Biochemist: The target is thioredoxin: MALEITDANFEETVLKSDKPVLVDFWAAWCGPCRMVGPIIDEVSTEYADRAVVGKMDVDANQEFAAKYGVRNIPTVLVFQNGEVVGRQVGVAPKNAYTEALDALM

The starting binder is a nanobody: EVQLVESGGGLVQPGGSLTLSCAASGSIISNSDAAWYRQAPGKKRELVAGIRNDGRAAYADSVKGRFTISRDNAKNSVYLQMNSLRAEDTAVYYCAVYNTDYGNSMHWGQGTLVTVSS

Predicted starting complex, target first:
């Protein structure tokens, strides 16, 4: 299961991670987000020891979504060494996420 | 780029009414879900009302019976009729629409301010 990422833990979990981090920005009323959520959970399981994979509810956590310009959801950002190195806006197939992570490994 | 234009906000007295409008470019609204959210100062953004592509609507408990969400596909617009307004309805109101032009995502507008004050 993907990690819950919040404004409170974002810096430690995402920005200070020594592993690549994939963050799914989502919200409950977002229909397309339902298509991506299960895929993110699969990626989390498959990459459990090689990457941090988490989800951020943008209705409850607005600081970092605003900082990174997330105005469309779902949006998946990939971080390495505290910087955004990948961005996938909208519904995408699983290989979009796994290929982005594999490129960092 | 997707463009959303929210309008209809303003200053209104308690018990008054406003109609908010959200107009979108292209055909974004005609086959998609849409919603209105609001954010009061110092509070988290909350869902106010949503409308599915088939016309089914849902409302937050705090606005049921007072607000009505609707859509006009011919005008590519979504509306929020707000009646019996209260001071606690003061917030910036955001339209969010499903966006087929940008990867099948939900996109927020920039918001319109509603102030309910005597």
């Amino acid at each position: 299961m993907a990690l819950e990422i919040t404004d409170a833990n974002f810096e430690e979990t995402v920005l200070k991670s020594d592993k690549p981090v994939l963050v799914d920005f989502w919200a409950a009323w977002c229909g397309p987000c339902r298509m991506v959520g299960p895929i993110i959970d699969e990626v989390s399981t498959e990459y459990a020891d090689r990457a941090v994979v988490g989800k951020m509810d943008v209705d409850a956590n607005q600081e970092f979504a605003a900082k990174y310009g997330v105005r469309n959801i779902p949006t998946v950002l990939v971080f390495q060494n505290g910087e955004v190195v990948g961005r996938q806006v909208g519904v995408a197939p699983k290989n979009a996420y796994t290929e982005a992570l594999d490129a960092l490994m | 780029e997707v463009q959303l234009v929210e309008s209809g906000g303003g200053l209104v007295q308690p018990g008054g009414s406003l109609t908010l409008s959200c107009a979108a470019s292209g055909s974004i609204i005609s086959n998609s879900d849409a919603a209105w959210y609001r954010q009061a100062p110092g509070k988290k953004r909350e869902l106010v009302a949503g409308i599915r592509n088939d016309g089914r609507a849902a409302y937050a408990d705090s606005v049921k019976g007072r607000f009505t969400i609707s859509r006009d596909n011919a005008k590519n617009s979504v509306y929020l009729q707000m009646n019996s307004l209260r001071a606690e309805d003061t917030a910036v109101y955001y339209c969010a629409v499903y966006n087929t032009d940008y990867g099948n995502s939900m996109h927020w507008g920039q918001g319109t301010l509603v102030t309910v004050s005597s």

Both are numbered sequentially, without an antibody numbering scheme. Where is the site?

Structural biologist: It spans the target's loop residues Ala28 to Cys30, Asp59, Arg71 to Pro74, Gly90 and Val91, with Gly31, Pro32, Arg34 and Gln62 in helices and Val89 in a strand. All structures and binding outcomes here are computed by a model that scores the interface, rather than measured. The starting nanobody, our first working design, has no reliable placement on the target.

Biochemist: What happens with R52L in CDR2, plus G103N and S105L in CDR3?

Structural biologist: That candidate is inferior by the score, so the start stays. Neither is placed confidently, leaving no contacts to explain the difference.

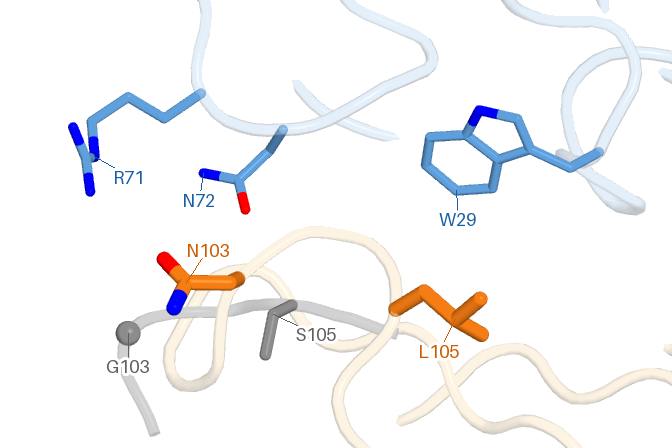
S105L and G103N near target Trp29, Arg71 and Asn72, with the old binder overlaid on the new pose, old side chains gray, new ones orange and target residues blue. Only one of the repeated predictions is pictured each time, with dashes for its possible hydrogen bonds; the text counts only contacts that most of the models share.

Biochemist: And R52G with the CDR3 changes Y102F and M106F?

Structural biologist: Predicted affinity falls, and the changes are dropped. Again the pose is too uncertain to say why.

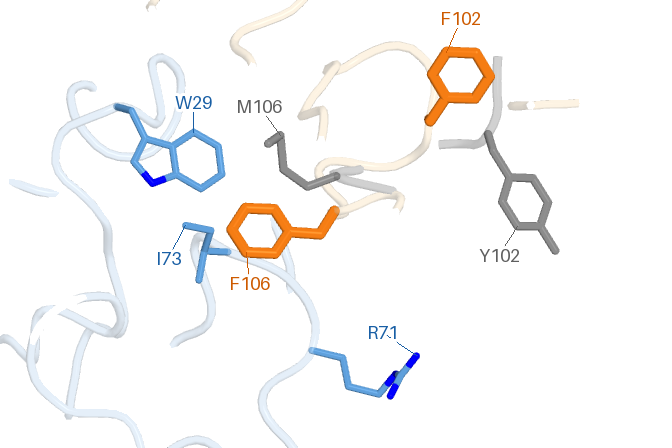
M106F and Y102F near target Trp29, Arg71 and Ile73, with the old binder overlaid on the new pose.

Biochemist: What about Y98L and N104F, both in CDR3?

Structural biologist: Together they are predicted to boost binding, and this becomes the working design. A credible pose appears: binder Leu98 rests against target Trp29, Cys30 and Pro32, while binder Phe104 covers target Pro32, Gly90 and Val91. Hydrophobic side chains plausibly suit this largely nonpolar surface, though neither change can be credited alone.

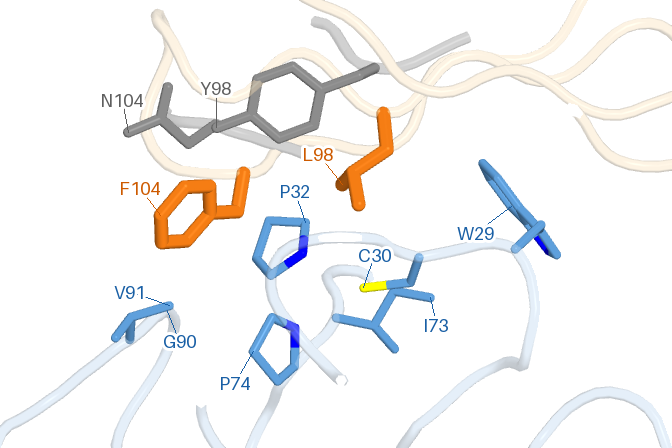
N104F and Y98L near target Trp29, Cys30, Pro32, Gly90 and Val91, with the old binder overlaid on the new pose.

Biochemist: How does M106I fare in the same loop?

Structural biologist: Predicted affinity rises, so it is kept. Both side chains contact target Trp29 and Ile73, but this position's backbone hydrogen bond moves from target Asn72 to the backbone of Arg71. Binder Gly103 and Ser105 gain hydrogen bonds to target Asn72, and binder Phe104 pairs backbones with target Ile73. The beta-branched isoleucine may favor an extended shape that aligns the two loops.

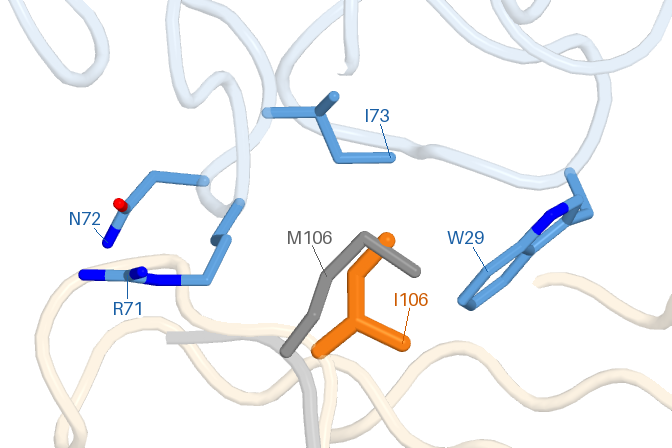
M106I beside target Trp29, Arg71, Asn72 and Ile73.

Biochemist: Suppose A34V in CDR1 comes with S105E?

Structural biologist: The candidate is far inferior by the score and is set aside. Binder Ala34 grazes target Trp29 and binder Ser105 hydrogen-bonds to target Asn72, but with both replaced there is no dependable pose. Either change could be responsible.

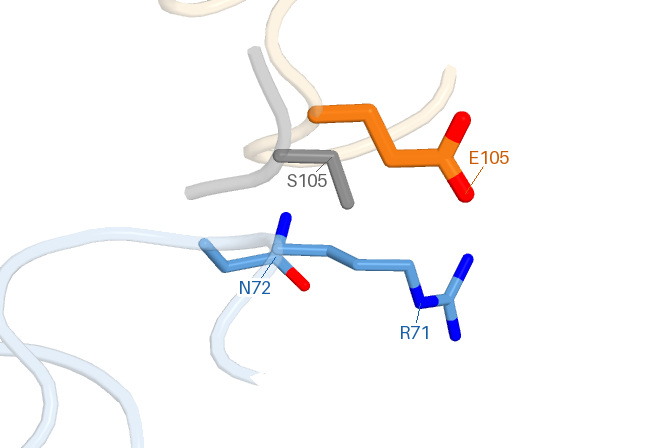
S105E beside target Arg71 and Asn72.

Biochemist: What do R52L, G103N and S105L do on the current working design?

Structural biologist: Predicted affinity rises sharply, and all three are carried forward. Binder Arg52 lies against target Trp29 and Arg34, bringing positive charges together; Leu52 keeps the tryptophan contact without that likely repulsion. Binder Asn103 retains the backbone hydrogen bond to target Asn72, while Leu105 trades serine's bond to that residue for packing against target Arg71.

Their contributions cannot be separated. These same changes are predicted to diminish binding in the starting nanobody, which suggests they help only once CDR3 is seated.

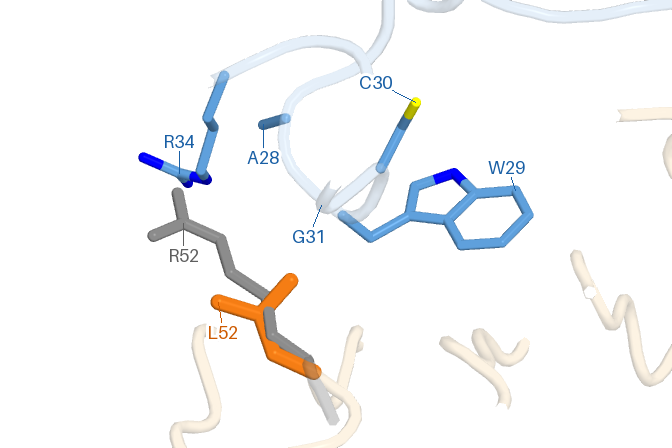
R52L beside target Ala28, Trp29, Cys30, Gly31 and Arg34.

Biochemist: What does F104Q do?

Structural biologist: It is predicted to diminish binding greatly, so Phe104 stays. Glutamine keeps the backbone bond to target Ile73 and the contact with Pro32, but loses the ring's packing on target Val89, Gly90 and Val91. Binder Thr100 settles against target Pro32, apparently too little compensation.

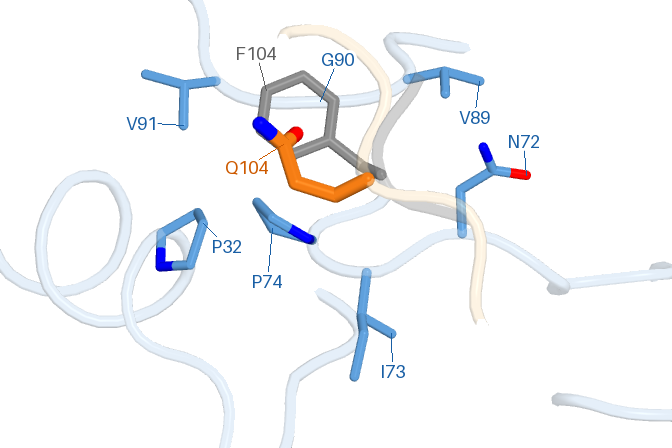
F104Q among target Pro32, Ile73, Val89, Gly90 and Val91.

Biochemist: And A35M in CDR1?

Structural biologist: Predicted affinity falls steeply, and alanine is retained. Binder Ala35 sits against target Trp29, whereas the methionine candidate cannot be placed with confidence. There may be no room for a long side chain.

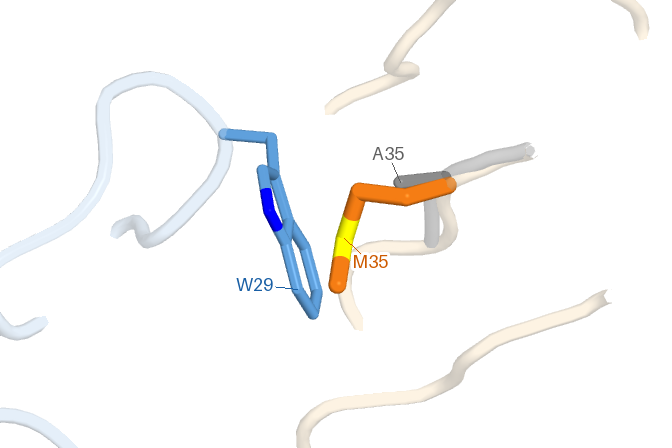
A35M beside target Trp29, with the candidate overlaid on the earlier design's pose.

Biochemist: How about D33E and A34R in CDR1, together with L52I?

Structural biologist: That candidate is predicted to bind far more weakly and is discarded. In the working design, Asp33 contacts target Trp29 and Cys30 and hydrogen-bonds to the backbone of target Gly31. Binder Leu52 also meets target Trp29, which binder Ala34 only brushes. The changes leave no trustworthy pose, so the cause is unresolved.

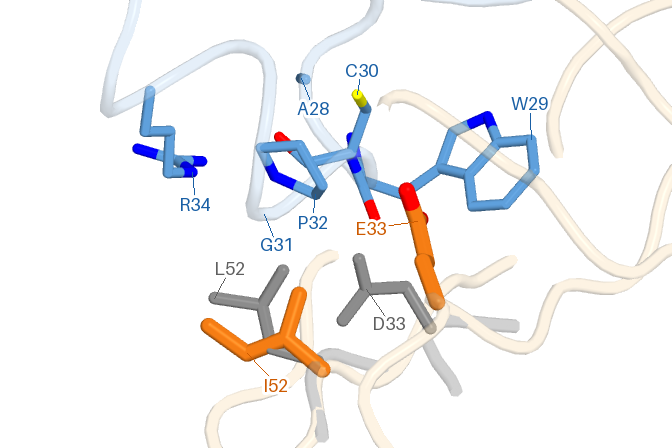
D33E and L52I near target Trp29, Cys30, Gly31 and Arg34, with the candidate overlaid on the earlier design's pose.

Biochemist: What if A35G is paired with L105I?

Structural biologist: The pair is far inferior by the score, and neither is kept. Binder Ala35 contacts target Trp29 and binder Leu105 contacts target Arg71, but the candidate has no reliable pose. Glycine removes a methyl group and loosens the backbone, while isoleucine moves a branch closer to it; either might upset the fit.

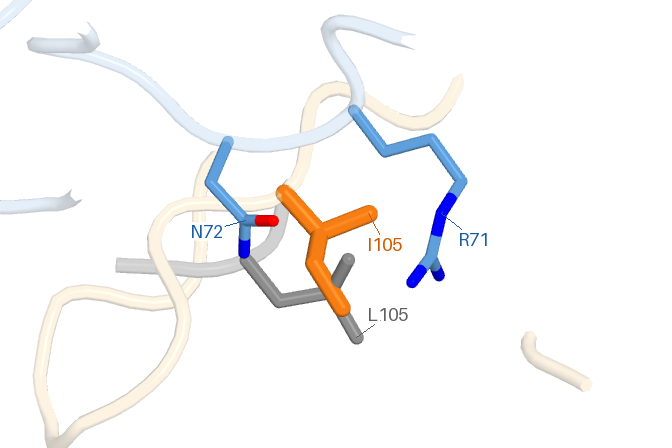
L105I beside target Arg71 and Asn72.

Biochemist: What comes of T100W in CDR3?

Structural biologist: It is inferior by the score, so threonine stays. Binder Thr100 hardly reaches target Pro32, while tryptophan lies across target Gly31, Pro32 and Met35. However, binder Phe104 loses target Val89, so the added bulk may disturb more useful packing nearby.

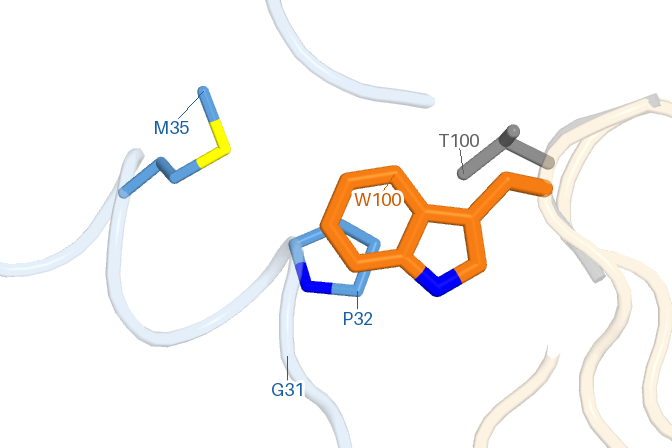
T100W beside target Gly31, Pro32 and Met35.

Biochemist: And A58V in CDR2?

Structural biologist: This candidate is predicted to bind more tightly and becomes the working design. Binder Ala58 has no consistent target contact, but valine reaches target Trp29, probably enclosing more of its ring in nonpolar surface. Binder Arg56 also gains packing against target Arg34, despite their like charges.

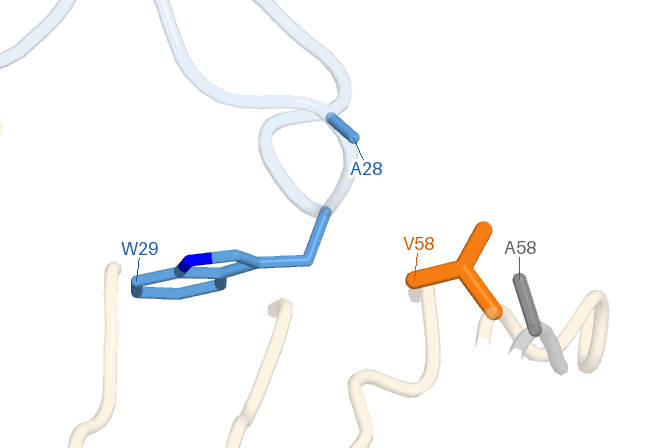
A58V beside target Ala28 and Trp29.

Biochemist: What about I106Q?

Structural biologist: Predicted affinity falls sharply, and isoleucine stays. Glutamine still touches target Trp29 but loses Ile73, and its backbone bond shifts from target Arg71 to Asn72. Binder Asn103 and Phe104 lose their backbone bonds to the target, and binder Leu105 leaves target Arg71. A polar side chain here seems to unsettle the whole stretch.

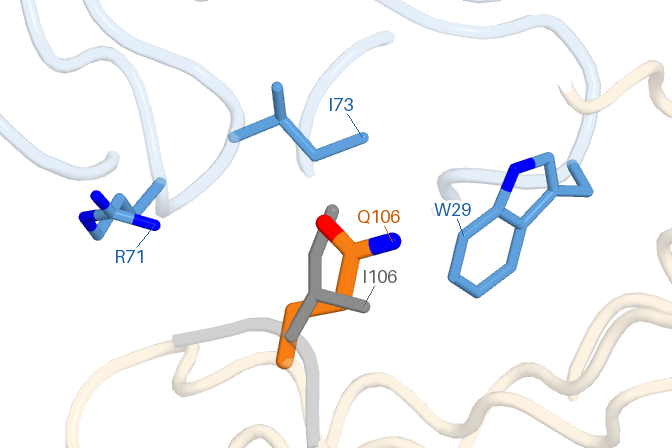
I106Q beside target Trp29, Arg71 and Ile73.

Biochemist: How do L52I, F104G and L105E fare together?

Structural biologist: They are predicted to diminish binding and are dropped. Binder Ile52 contacts target Trp29 and Arg34, as leucine now does. Binder Gly104 keeps the backbone bond to target Ile73 but gives up all the ring's packing, and binder Glu105 only skims target Arg71 and Asn72, where leucine rests against both. Lost nonpolar contact is a likely cause, even though binder Val58 gains target Ala28, but no single change can be blamed.

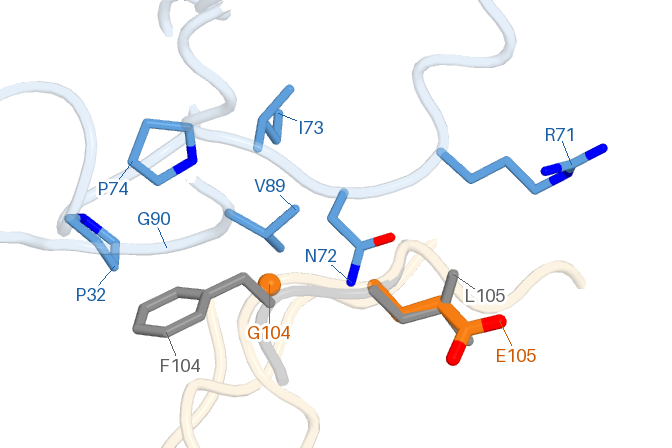
F104G and L105E near target Pro32, Arg71, Asn72, Ile73, Val89 and Gly90.

Biochemist: What does A35V do?

Structural biologist: The candidate is predicted to bind more weakly, so alanine remains. Valine still meets target Trp29, but binder Leu47 and Ala96 lose their contacts with it. The larger side chain may nudge the ring away from them, consistent with the methionine result.

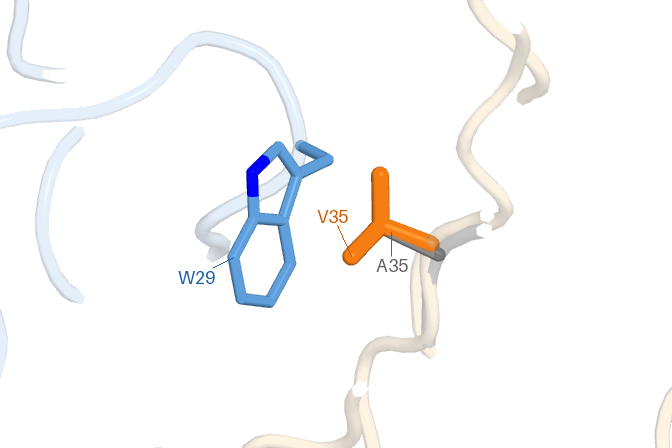
A35V beside target Trp29.

Biochemist: And I106W?

Structural biologist: It is far inferior by the score and is not adopted. Tryptophan keeps isoleucine's contacts and adds packing against the target's own Val58 and Arg71. Yet binder Ala96 loses target Trp29, and binder Phe104 loses target Val89 and Val91. The big ring may prop the surfaces apart.

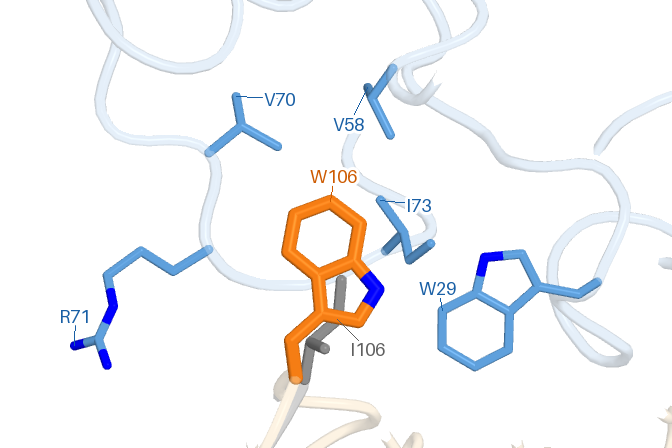
I106W among target Trp29, Val58, Val70, Arg71 and Ile73.

Biochemist: What happens with I106L?

Structural biologist: Predicted affinity falls, and the working design is unchanged. Leucine likewise touches target Trp29 and Ile73 and pairs backbones with Arg71, so the contacts do not explain the loss. A preference for beta branching would fit all the results at this position.

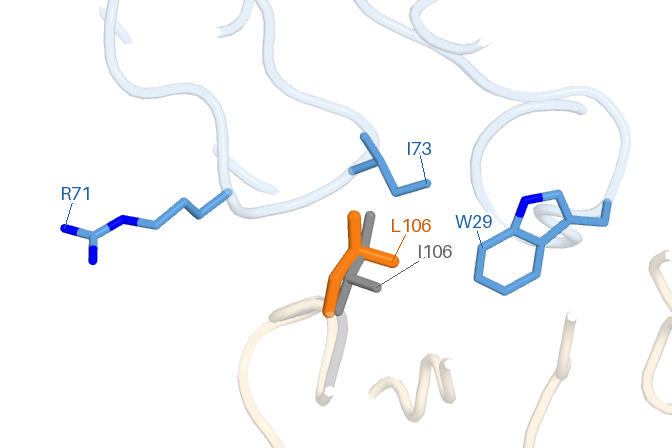
I106L beside target Trp29, Arg71 and Ile73.

Biochemist: How about F104S?

Structural biologist: It is predicted to diminish binding, so phenylalanine is kept. Serine preserves the backbone pairing with target Ile73 and adds a side-chain hydrogen bond to that backbone, while binder Thr100 gains target Pro32. These apparently cannot replace the ring's cover of target Pro32, Val89, Gly90 and Val91. The contacts do not show why glutamine's drop is larger.

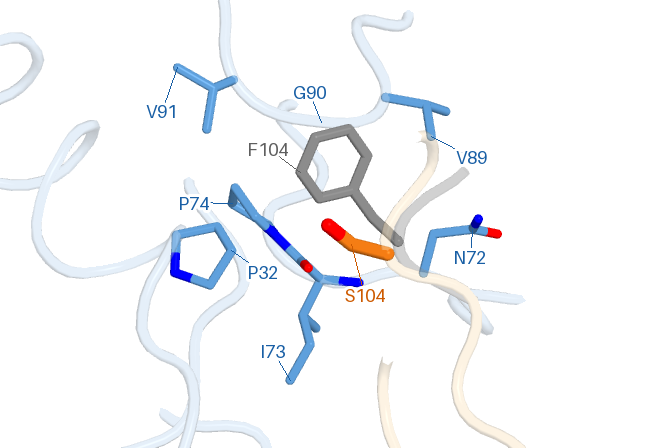
F104S among target Pro32, Ile73, Val89, Gly90 and Val91.

Biochemist: Which design is best overall?

Structural biologist: The one carrying R52L, A58V, Y98L, G103N, N104F, S105L and M106I. It is far superior to the start by the score, and its predicted interface is confident. Its sequence is: EVQLVESGGGLVQPGGSLTLSCAASGSIISNSDAAWYRQAPGKKRELVAGILNDGRAVYADSVKGRFTISRDNAKNSVYLQMNSLRAEDTAVYYCAVLNTDYNFLIHWGQGTLVTVSS

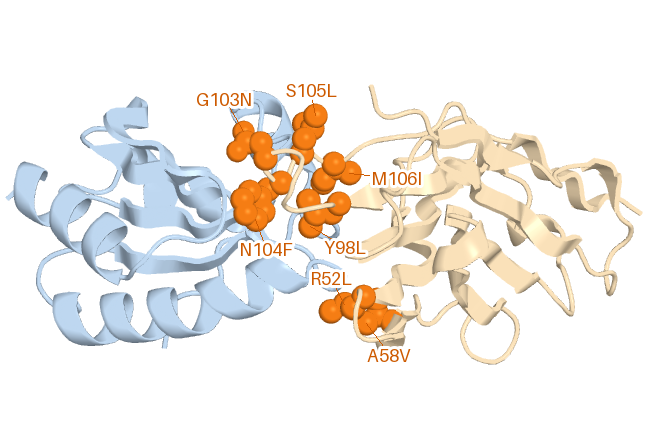
The whole final complex, with the target pale blue, the binder pale orange and side chains that differ from the start as orange spheres.

Biochemist: So what does this target want from a binder?

Structural biologist: The predictions favor a snug, mostly nonpolar pocket around target Trp29, lined by binder Ala35, Tyr37, Leu47, Leu52, Val58, Ala96, Leu98 and Ile106. Position 35 does best with a small alanine, 58 with valine, and 106 with a beta-branched hydrophobe. Hydrogen bonds run from binder Asp33 to target Gly31, from binder Tyr37 to target Trp29 and Asp59, and from the backbone of binder Arg45 to target Gln62, though none is tested alone.

They also favor CDR3 backbone bonding along target Arg71 to Ile73, with an aromatic ring at binder position 104 covering target Pro32 and Val89 to Val91, and leucine at 105 against target Arg71 and Asn72. They disfavor extra bulk at binder positions 35, 100 and 106, and polar replacements at 104 and 106. Arginine at 52 and glutamate at 105 also look unfavorable, though that rests on combined changes. Added contacts seem to help only when the existing packing survives.